The target is a winged helix-turn-helix transcriptional regulator from Luteolibacter.

Target sequence: MSGTKTRLRAGLKEQGKALAGARKPLALGHPVRWALIREVAFHGPLPVKELAQRLGVDRPALSSHLPQLLECGIVAVFPDPGGDARRRCIGLSESATCHQNGHGLEVDFGELVVRFGEKGE

Starting minibinder sequence: QRRRRYGFYVILTLKNVPPEFLEELRREAEKRKYDFSKIAKEIGGRYYIYVDEEFLPIVLRLYARVLRRAQ

Computed backbone of the complex, before any changes:
């Protein structure tokens, strides 16, 4: 066991940075939340009802995952394209940079970059 | 036959790759019979993590856990 007080101070500061740096990986690290991200990355913003249908999950169960994705800035709420101001669509946050290129779809979340690819043909 | 546009695997580029993460990732990969030498590659000083979508949430949770513990 190290006895240095410098390690304690560094530990508290690093804990704060580690907690901040871990938020997006933790939020993405659930099968339902990941599947949601894949859907909106490829299809753009979608209503919560449609996301639940596509993912095969209960609407309340899907809705229970949204706060964590919203709080860390992975997703955001968008207006319904049909004009119903009360209807919510969920899409990638504008702070996430999305690129379609010859290597596939890339989404840059800052702390990590995700590239969706296909296994070989 | 056309491949799906969201593919069969994901490539993660991680900004911070603690050695503890790589060690634990190897253990998780072996438990699930993945070939670790094909999962994690270092190219040009960057680490690329190649995972299927079933393994991906596990990898992300592991990464988050390691970041919280040790940095």
């Amino acid at each position: 066991m190290s006895g240095t007080k410098t390690r304690l101070r560094a530990g508290l500061k690093e804990q704060g940075k580690a907690l901040a740096g871990a938020r997006k990986p933790l939020a993405l690290g659930h099968p339902v939340r990941w599947a949601l991200i894949r859907e909106v990355a490829f299809h753009g913003p979608l209503p919560v009802k449609e996301l639940a249908q596509r993912l095969g999950v209960d609407r309340p169960a899907l809705s229970s995952h949204l706060p964590q994705l919203l709080e860390c800035g992975i997703v955001a709420v968008f207006p319904d394209p049909g004009g119903d101001a009360r209807r919510r669509c969920i899409g990638l946050s504008e702070s996430a940079t999305c690129h379609q290129n010859g290597h596939g779809l890339e989404v840059d979340f800052g702390e990590l970059v995700v590239r969706f690819g296909e296994k070989g043909e | 036959q056309r491949r799906r546009r969201y593919g069969f695997y994901v490539i993660l580029t991680l900004k911070n790759v603690p050695p503890e993460f790589l060690e634990e990732l190897r253990r998780e990969a072996e438990k699930r019979k993945y070939d670790f030498s094909k999962i994690a590659k270092e190219i040009g000083g960057r680490y690329y993590i190649y995972v299927d979508e079933e393994f991906l949430p596990i990898v992300l949770r592991l990464y988050a856990r390691v970041l919280r513990r040790a940095q």

All structures and binding outcomes here are computer predictions, not measurements.

## Round 1

Problem: Would the F8→I/L56→I variant be preferred for engaging the target over the template, meaning the best design so far?

Solution: No; neither is predicted to bind better, so the starting design remains the template. Binder loop residue 8 moves from target K119 to R38 and F116. In helix 2, I56 rests on target W34 as leucine does, suggesting that either aliphatic shape suits this ring.

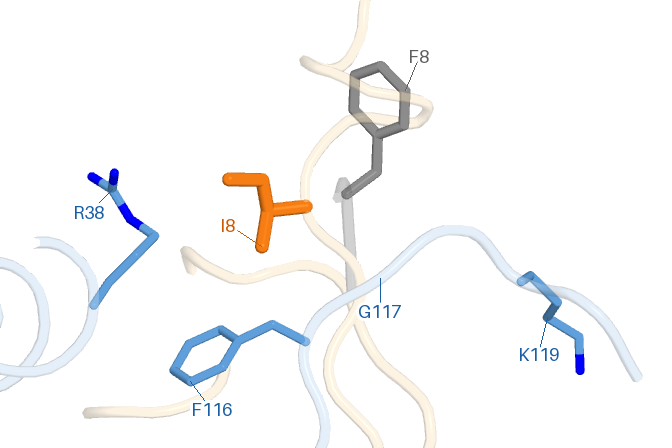
F8→I, with the old side chain gray, the new one orange, and target R38, F116, G117 and K119 blue. Only one of the repeated predictions is pictured each time, with dashes for its possible hydrogen bonds; some don't hold up in repeat predictions, and the text doesn't count them.

## Round 2

Problem: Say we engineer L12→I/P57→F/L60→Q into the binder. Gain, loss, or no real change in binding?

Solution: A large predicted loss, with no reliable placement of the binder. In the template, P57 fits against the target's G29–P31 turn, and L60 covers target P25, L28 and G29. A bulky ring may crowd the turn, and polar glutamine may suit the nonpolar patch poorly.

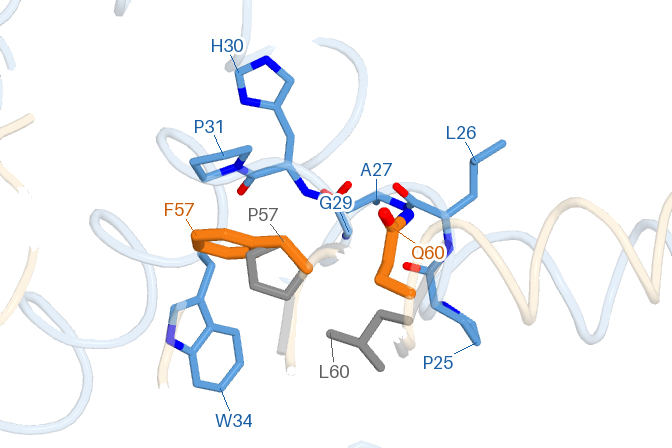
L60→Q and P57→F, overlaid on the template's pose, near target P25, G29, H30, P31 and W34.

## Round 3

Problem: Is the binder worse than the template after Y9→G/T13→V/Y50→N?

Solution: No, it is predicted to bind better, and all three changes enter the template. In binder strand 1, V13 keeps the backbone hydrogen bond to target V113 and now also packs against it. Trading a hydroxyl for a methyl plausibly suits that nonpolar neighbor, though the effect is not isolated. Binder G9 preserves the backbone bond to target G117, position 50 makes no lasting contact, and Q71 loosens from target A18.

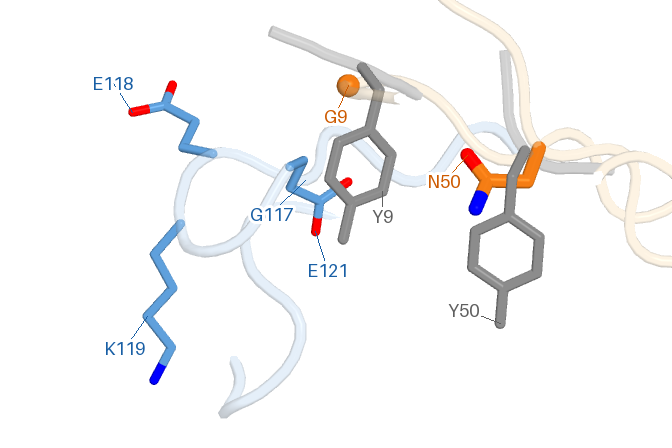
Y9→G and Y50→N, shown with target G117, E118, K119 and E121.

## Round 4

Problem: Does the I11→T/P57→V variant retain less affinity than the template?

Solution: No, its predicted affinity is higher, and it becomes the template. Binder T11, branched like isoleucine, keeps the backbone bond and packing with target R115. V57 still covers the target's G29–P31 turn and also reaches W34. Binder V10 and L12 gain packing on target F116 and L112, respectively. Fuller nonpolar contact may explain the gain, though neither change can take sole credit.

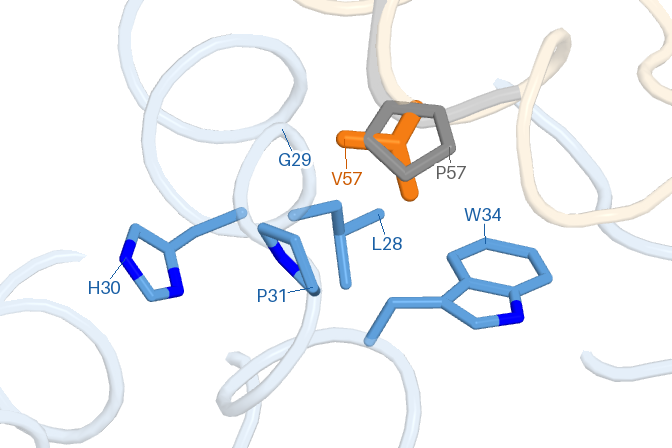
P57→V beside target L28, G29, H30, P31 and W34.

## Round 5

Problem: Which tag fits G9→W/K41→R/V66→N: better, worse or tie?

Solution: A predicted tie, so the template stays. Binder W9 keeps the backbone bond to target G117 and lies against E118 and K119, while binder F8 gains target R38, F42 and F116. Positions 41 and 66 remain off the interface. The added loop contacts bring no evident benefit.

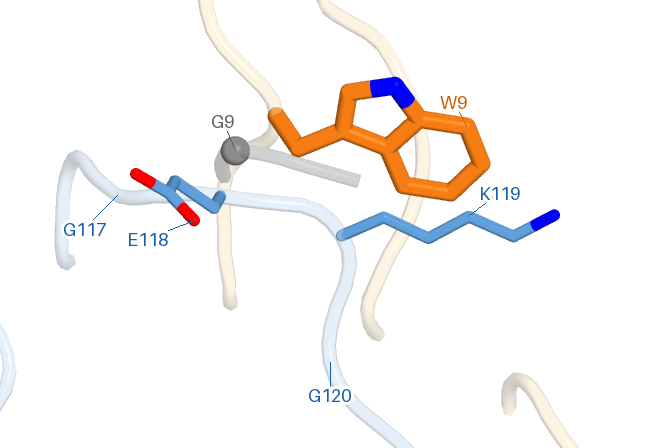
G9→W alongside target G117, E118, K119 and G120.

## Round 6

Problem: Would T11→I/L12→F/K15→R be preferred over the template?

Solution: No, the template is predicted to bind far better. Binder F12 leaves target L112 for W34 and V114, R15 loses lysine's hydrogen bond to the target G110 backbone, and E53 lets go of target W34. I11 keeps threonine's contacts, so the larger ring at 12 or the lost bond at 15 seems the likelier cause.

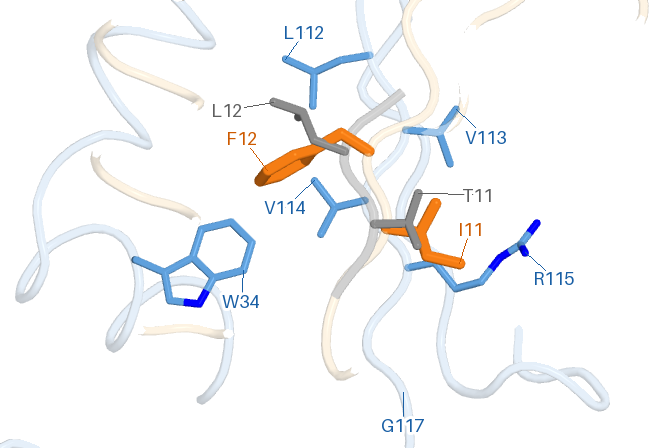
T11→I and L12→F with target W34, L112, V114 and R115.

## Round 7

Problem: Say we build in G9→F/E53→D. Is there a gain, a loss, or no real change in binding?

Solution: No real change is predicted, and neither substitution is kept. Although shorter, binder D53 preserves the salt bridge to target R38 and the hydrogen bond to W34, suggesting that the carboxylate matters more than its reach. Binder F9 adds contact with target E118, and Y48 with target R115, to no apparent advantage.

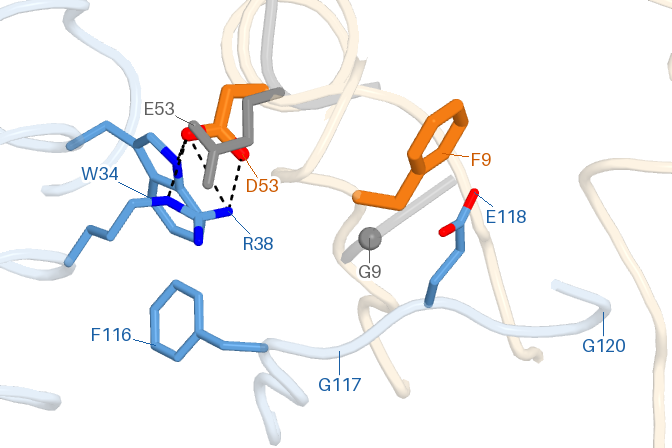
G9→F and E53→D with target W34, R38, G117 and E118.

## Round 8

Problem: Does R4→K/L56→E/L60→H make a worse binder than the template?

Solution: Yes, far worse in the prediction, which yields no dependable pose. Both template leucines lie against target W34, and L60 also meets target P25, L28 and G29. Burying charged or polar groups there is probably costly. The fate of binder residue 4's hydrogen bond to the target E121 backbone is unknown.

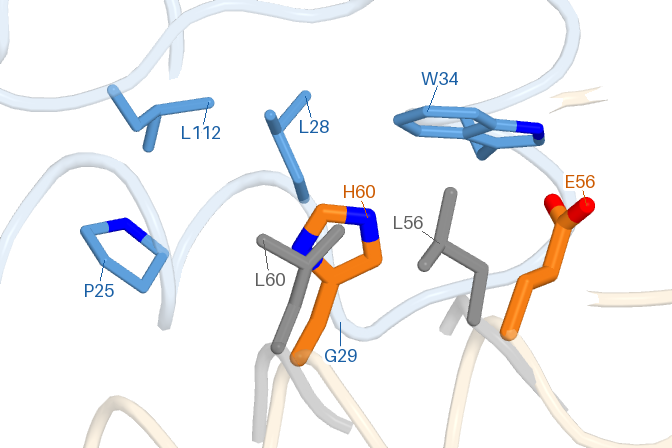
L60→H and L56→E with target P25, L28, G29, W34 and L112.

## Round 9

Problem: Does T11→K/L60→V/R68→N retain less affinity than the template?

Solution: Yes, it is expected to retain far less. Binder K11 keeps its backbone bond but brings a positive charge close to target R115. The shorter V60 loses target G29 and picks up L112, while N68 hydrogen-bonds to the target L19 backbone. Charge repulsion and altered helix packing could both contribute.

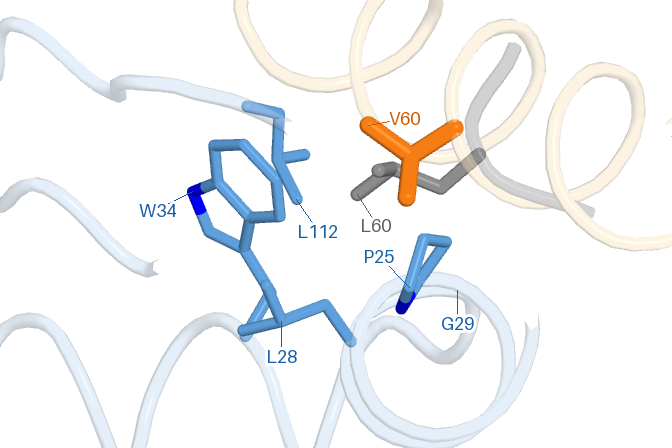
L60→V among target P25, L28, G29, W34 and L112.

## Round 10

Problem: Is T11→D/L60→M/A64→F tagged better, worse or tie?

Solution: Worse, by a wide predicted margin. Binder D11 forms a salt bridge with target R115, but the binder shifts: M60 loses target W34, F64 trades target P25 for A22, and E53 loses its hydrogen bond to target W34. A large ring replacing alanine may push helix 2 out of position, outweighing the new charge pair.

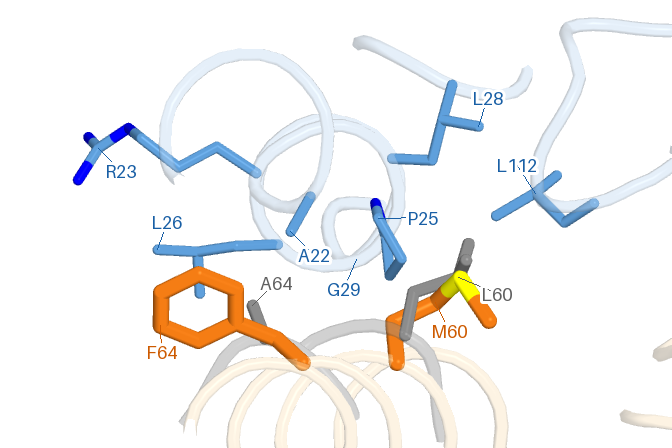
L60→M and A64→F near target A22, P25, L26, L28 and G29.

## Round 11

Problem: Would V57→I/Y63→R be favored over the template for engaging the target?

Solution: No, the template is modelled to bind better. Binder I57 holds the target's G29–P31 turn but loses W34, hinting that shape matters more than added bulk. R63 still meets target P25, though a flexible, charged chain may cover proline less well than an aromatic ring does.

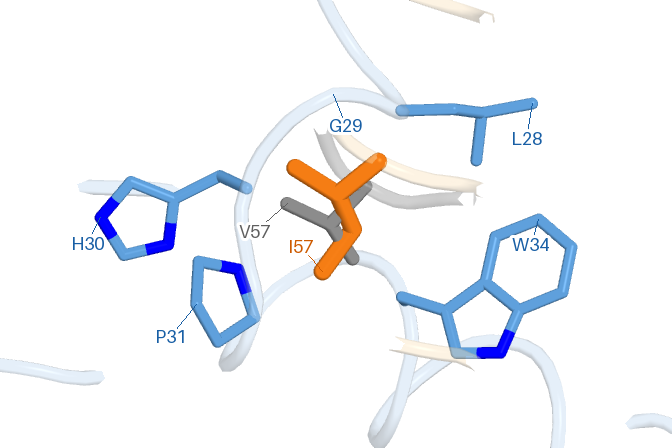
V57→I next to target G29, H30, P31 and W34.

## Round 12

Problem: Suppose the binder carries V10→L/L12→I. Gain, loss, or no real change?

Solution: A large loss in predicted binding. Binder L10 still touches target W34 and F116, but I12 gives up target L112 and only grazes V113. Binder V57 also loses target W34. Both changes keep the side chains nonpolar, so this face of strand 1 appears sensitive to size and branching.

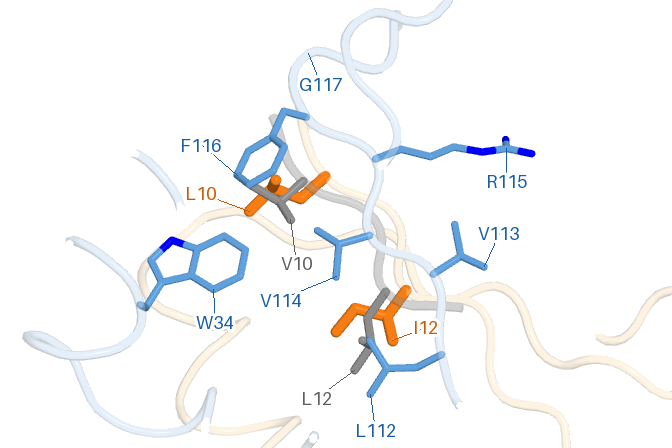
V10→L and L12→I facing target W34, L112, V113 and F116.

## Round 13

Problem: After L56→M/L60→D/L67→R, is the binder worse than the template?

Solution: Yes, its computed binding is far worse, and the pose moves. Binder D60 hydrogen-bonds to the target L28 backbone but abandons P25, G29 and W34. M56 keeps target W34, whereas R67 leaves target A22 and E53 loses its salt bridge to target R38. A charge on the nonpolar face of helix 2 is a likely cause.

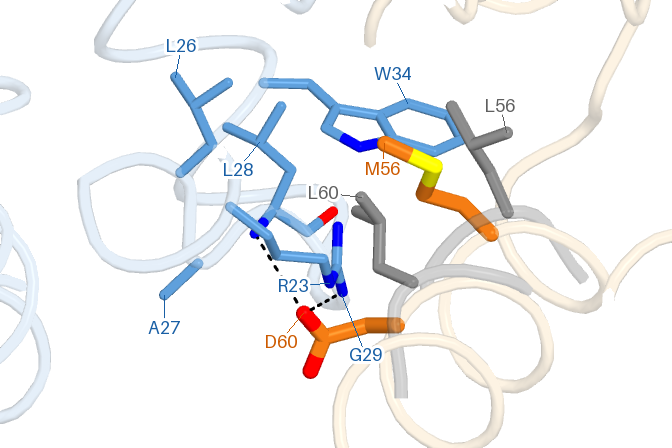
L60→D and L56→M near target L28, G29 and W34, with the old binder overlaid on the new pose.

## Round 14

Problem: Does the Y48→L/L67→G variant hold less affinity than the template?

Solution: Yes, it is predicted to hold less. Binder residue 48 only brushes target R115 in either form, while G67 loses leucine's packing on target A22. Glycine also tends to destabilize helices, so the end of helix 2 may suffer in both respects.

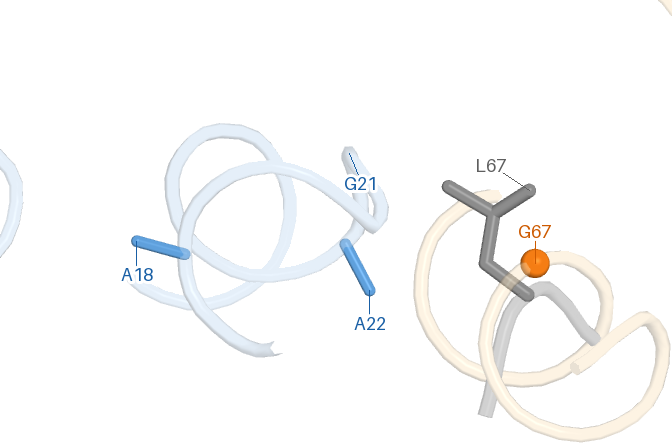
L67→G opposite target A18, G21 and A22.

## Round 15

Problem: Better, worse or tie: which describes R4→L/L14→S/Q71→R?

Solution: Worse, by prediction. Binder L4 cannot make arginine's hydrogen bond to the target E121 backbone, S14 loses a faint contact with target L112, and R71 stays marginal. The pose slips, with binder G9 pairing with target R115 instead of G117, and V10 leaving target W34 and F116 for L112. The contacts do not reveal which change drives this.

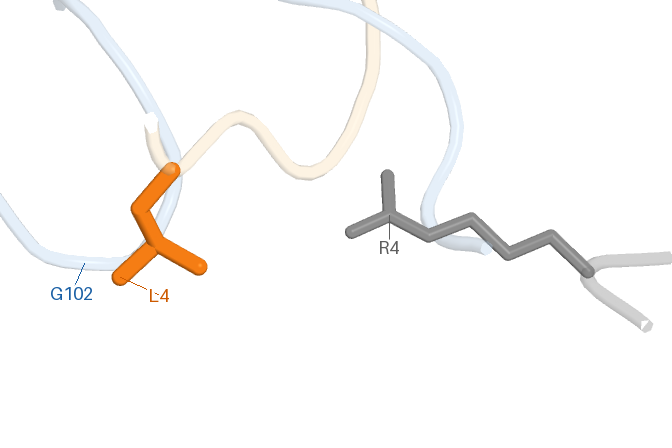
R4→L and target G102, with the old binder superimposed on the new pose.

## Round 16

Problem: Would L12→M/V57→S be preferred to the template?

Solution: No, predicted binding is far better for the template. Binder M12 keeps target L112, but small, polar S57 only skims the target's G29–P31 turn and misses W34. Binder K15 also loses its bond to target G110. Uncovering the turn is a plausible cause, though methionine may contribute.

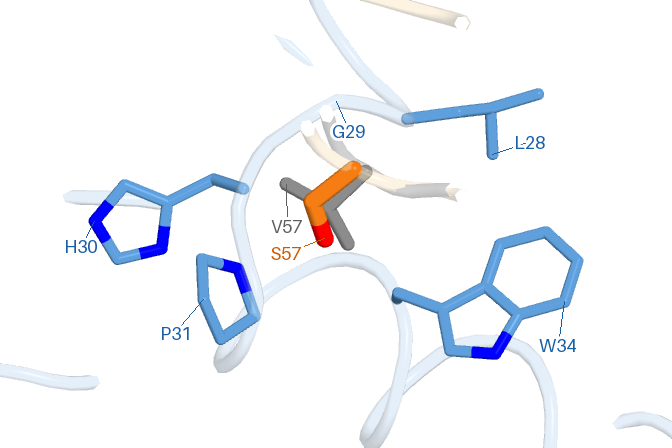
V57→S beside target G29, H30, P31 and W34.

## Round 17

Problem: Say we introduce R4→F/E53→N/A64→E. Gain, loss, or no real change in binding?

Solution: A large loss is predicted. Neutral binder N53 lacks the salt bridge to target R38 and the hydrogen bond to W34, and F4 loses target E121. E64 sets a charge against nonpolar target A22 and L26, while binder V57 and L60 both lose target W34. Any of these could hurt.

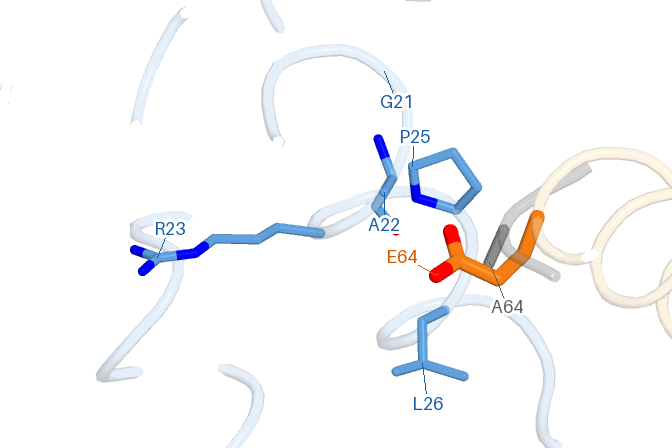
A64→E near target A22, R23, P25 and L26.

## Round 18

Problem: Is the binder worse than the template with L14→M/E53→K/R61→Y?

Solution: Yes, it is predicted to bind far worse, and its placement is uncertain. Binder K53 would put a positive charge where glutamate pairs with target R38, probably turning attraction into repulsion. Y61 may also forfeit arginine's hydrogen bond to the target G29 backbone.

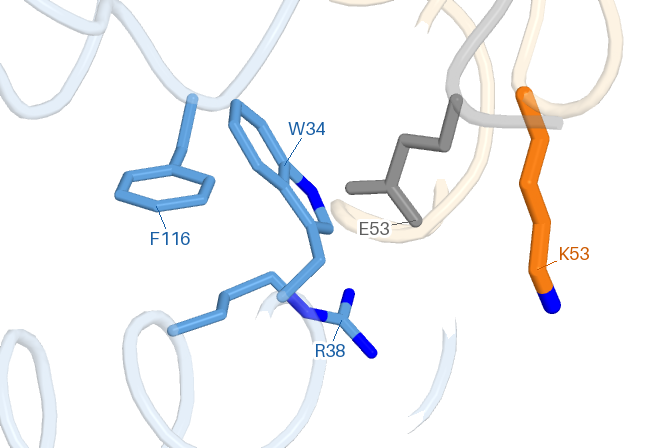
E53→K with target W34, R38 and F116.

## What the predictions favor

The best design is the template from round 4. It carries Y9→G/I11→T/T13→V/Y50→N/P57→V and is predicted to bind far better than the start.

Final sequence: QRRRRYGFGVTLVLKNVPPEFLEELRREAEKRKYDFSKIAKEIGGRYYINVDEEFLVIVLRLYARVLRRAQ

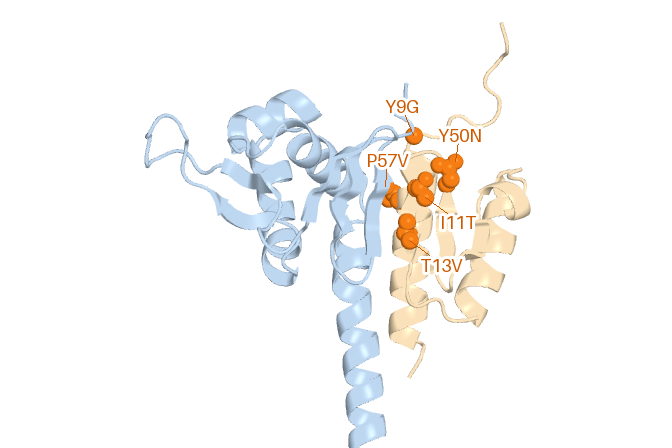
The final complex, with the target pale blue, the binder pale orange, and side chains that differ from the start as orange spheres.

The predictions favor a binder strand that pairs backbone to backbone with target V113–G117, beside a helix covering target A22–W34. Because changes come in groups, preferences at single positions are inferences.

On the binder strand, the favored residues are V10 against target W34 and F116, L12 against target L112, valine at 13 and an uncharged residue such as threonine at 11. On the helix, they are an acid at 53 for target R38 and W34, leucine or isoleucine at 56, valine at 57, leucine at 60 and 67, tyrosine at 63 and a small alanine at 64. Binder R4, K15 and R61 add hydrogen bonds to the target backbone, while aromatic bulk at 9 shows no benefit.

The predictions disfavor polar or charged groups at binder positions 56, 57, 60 and 64, positive charges facing target R38 or R115, and reshaped side chains at binder positions 10, 12 and 60, even when they remain nonpolar.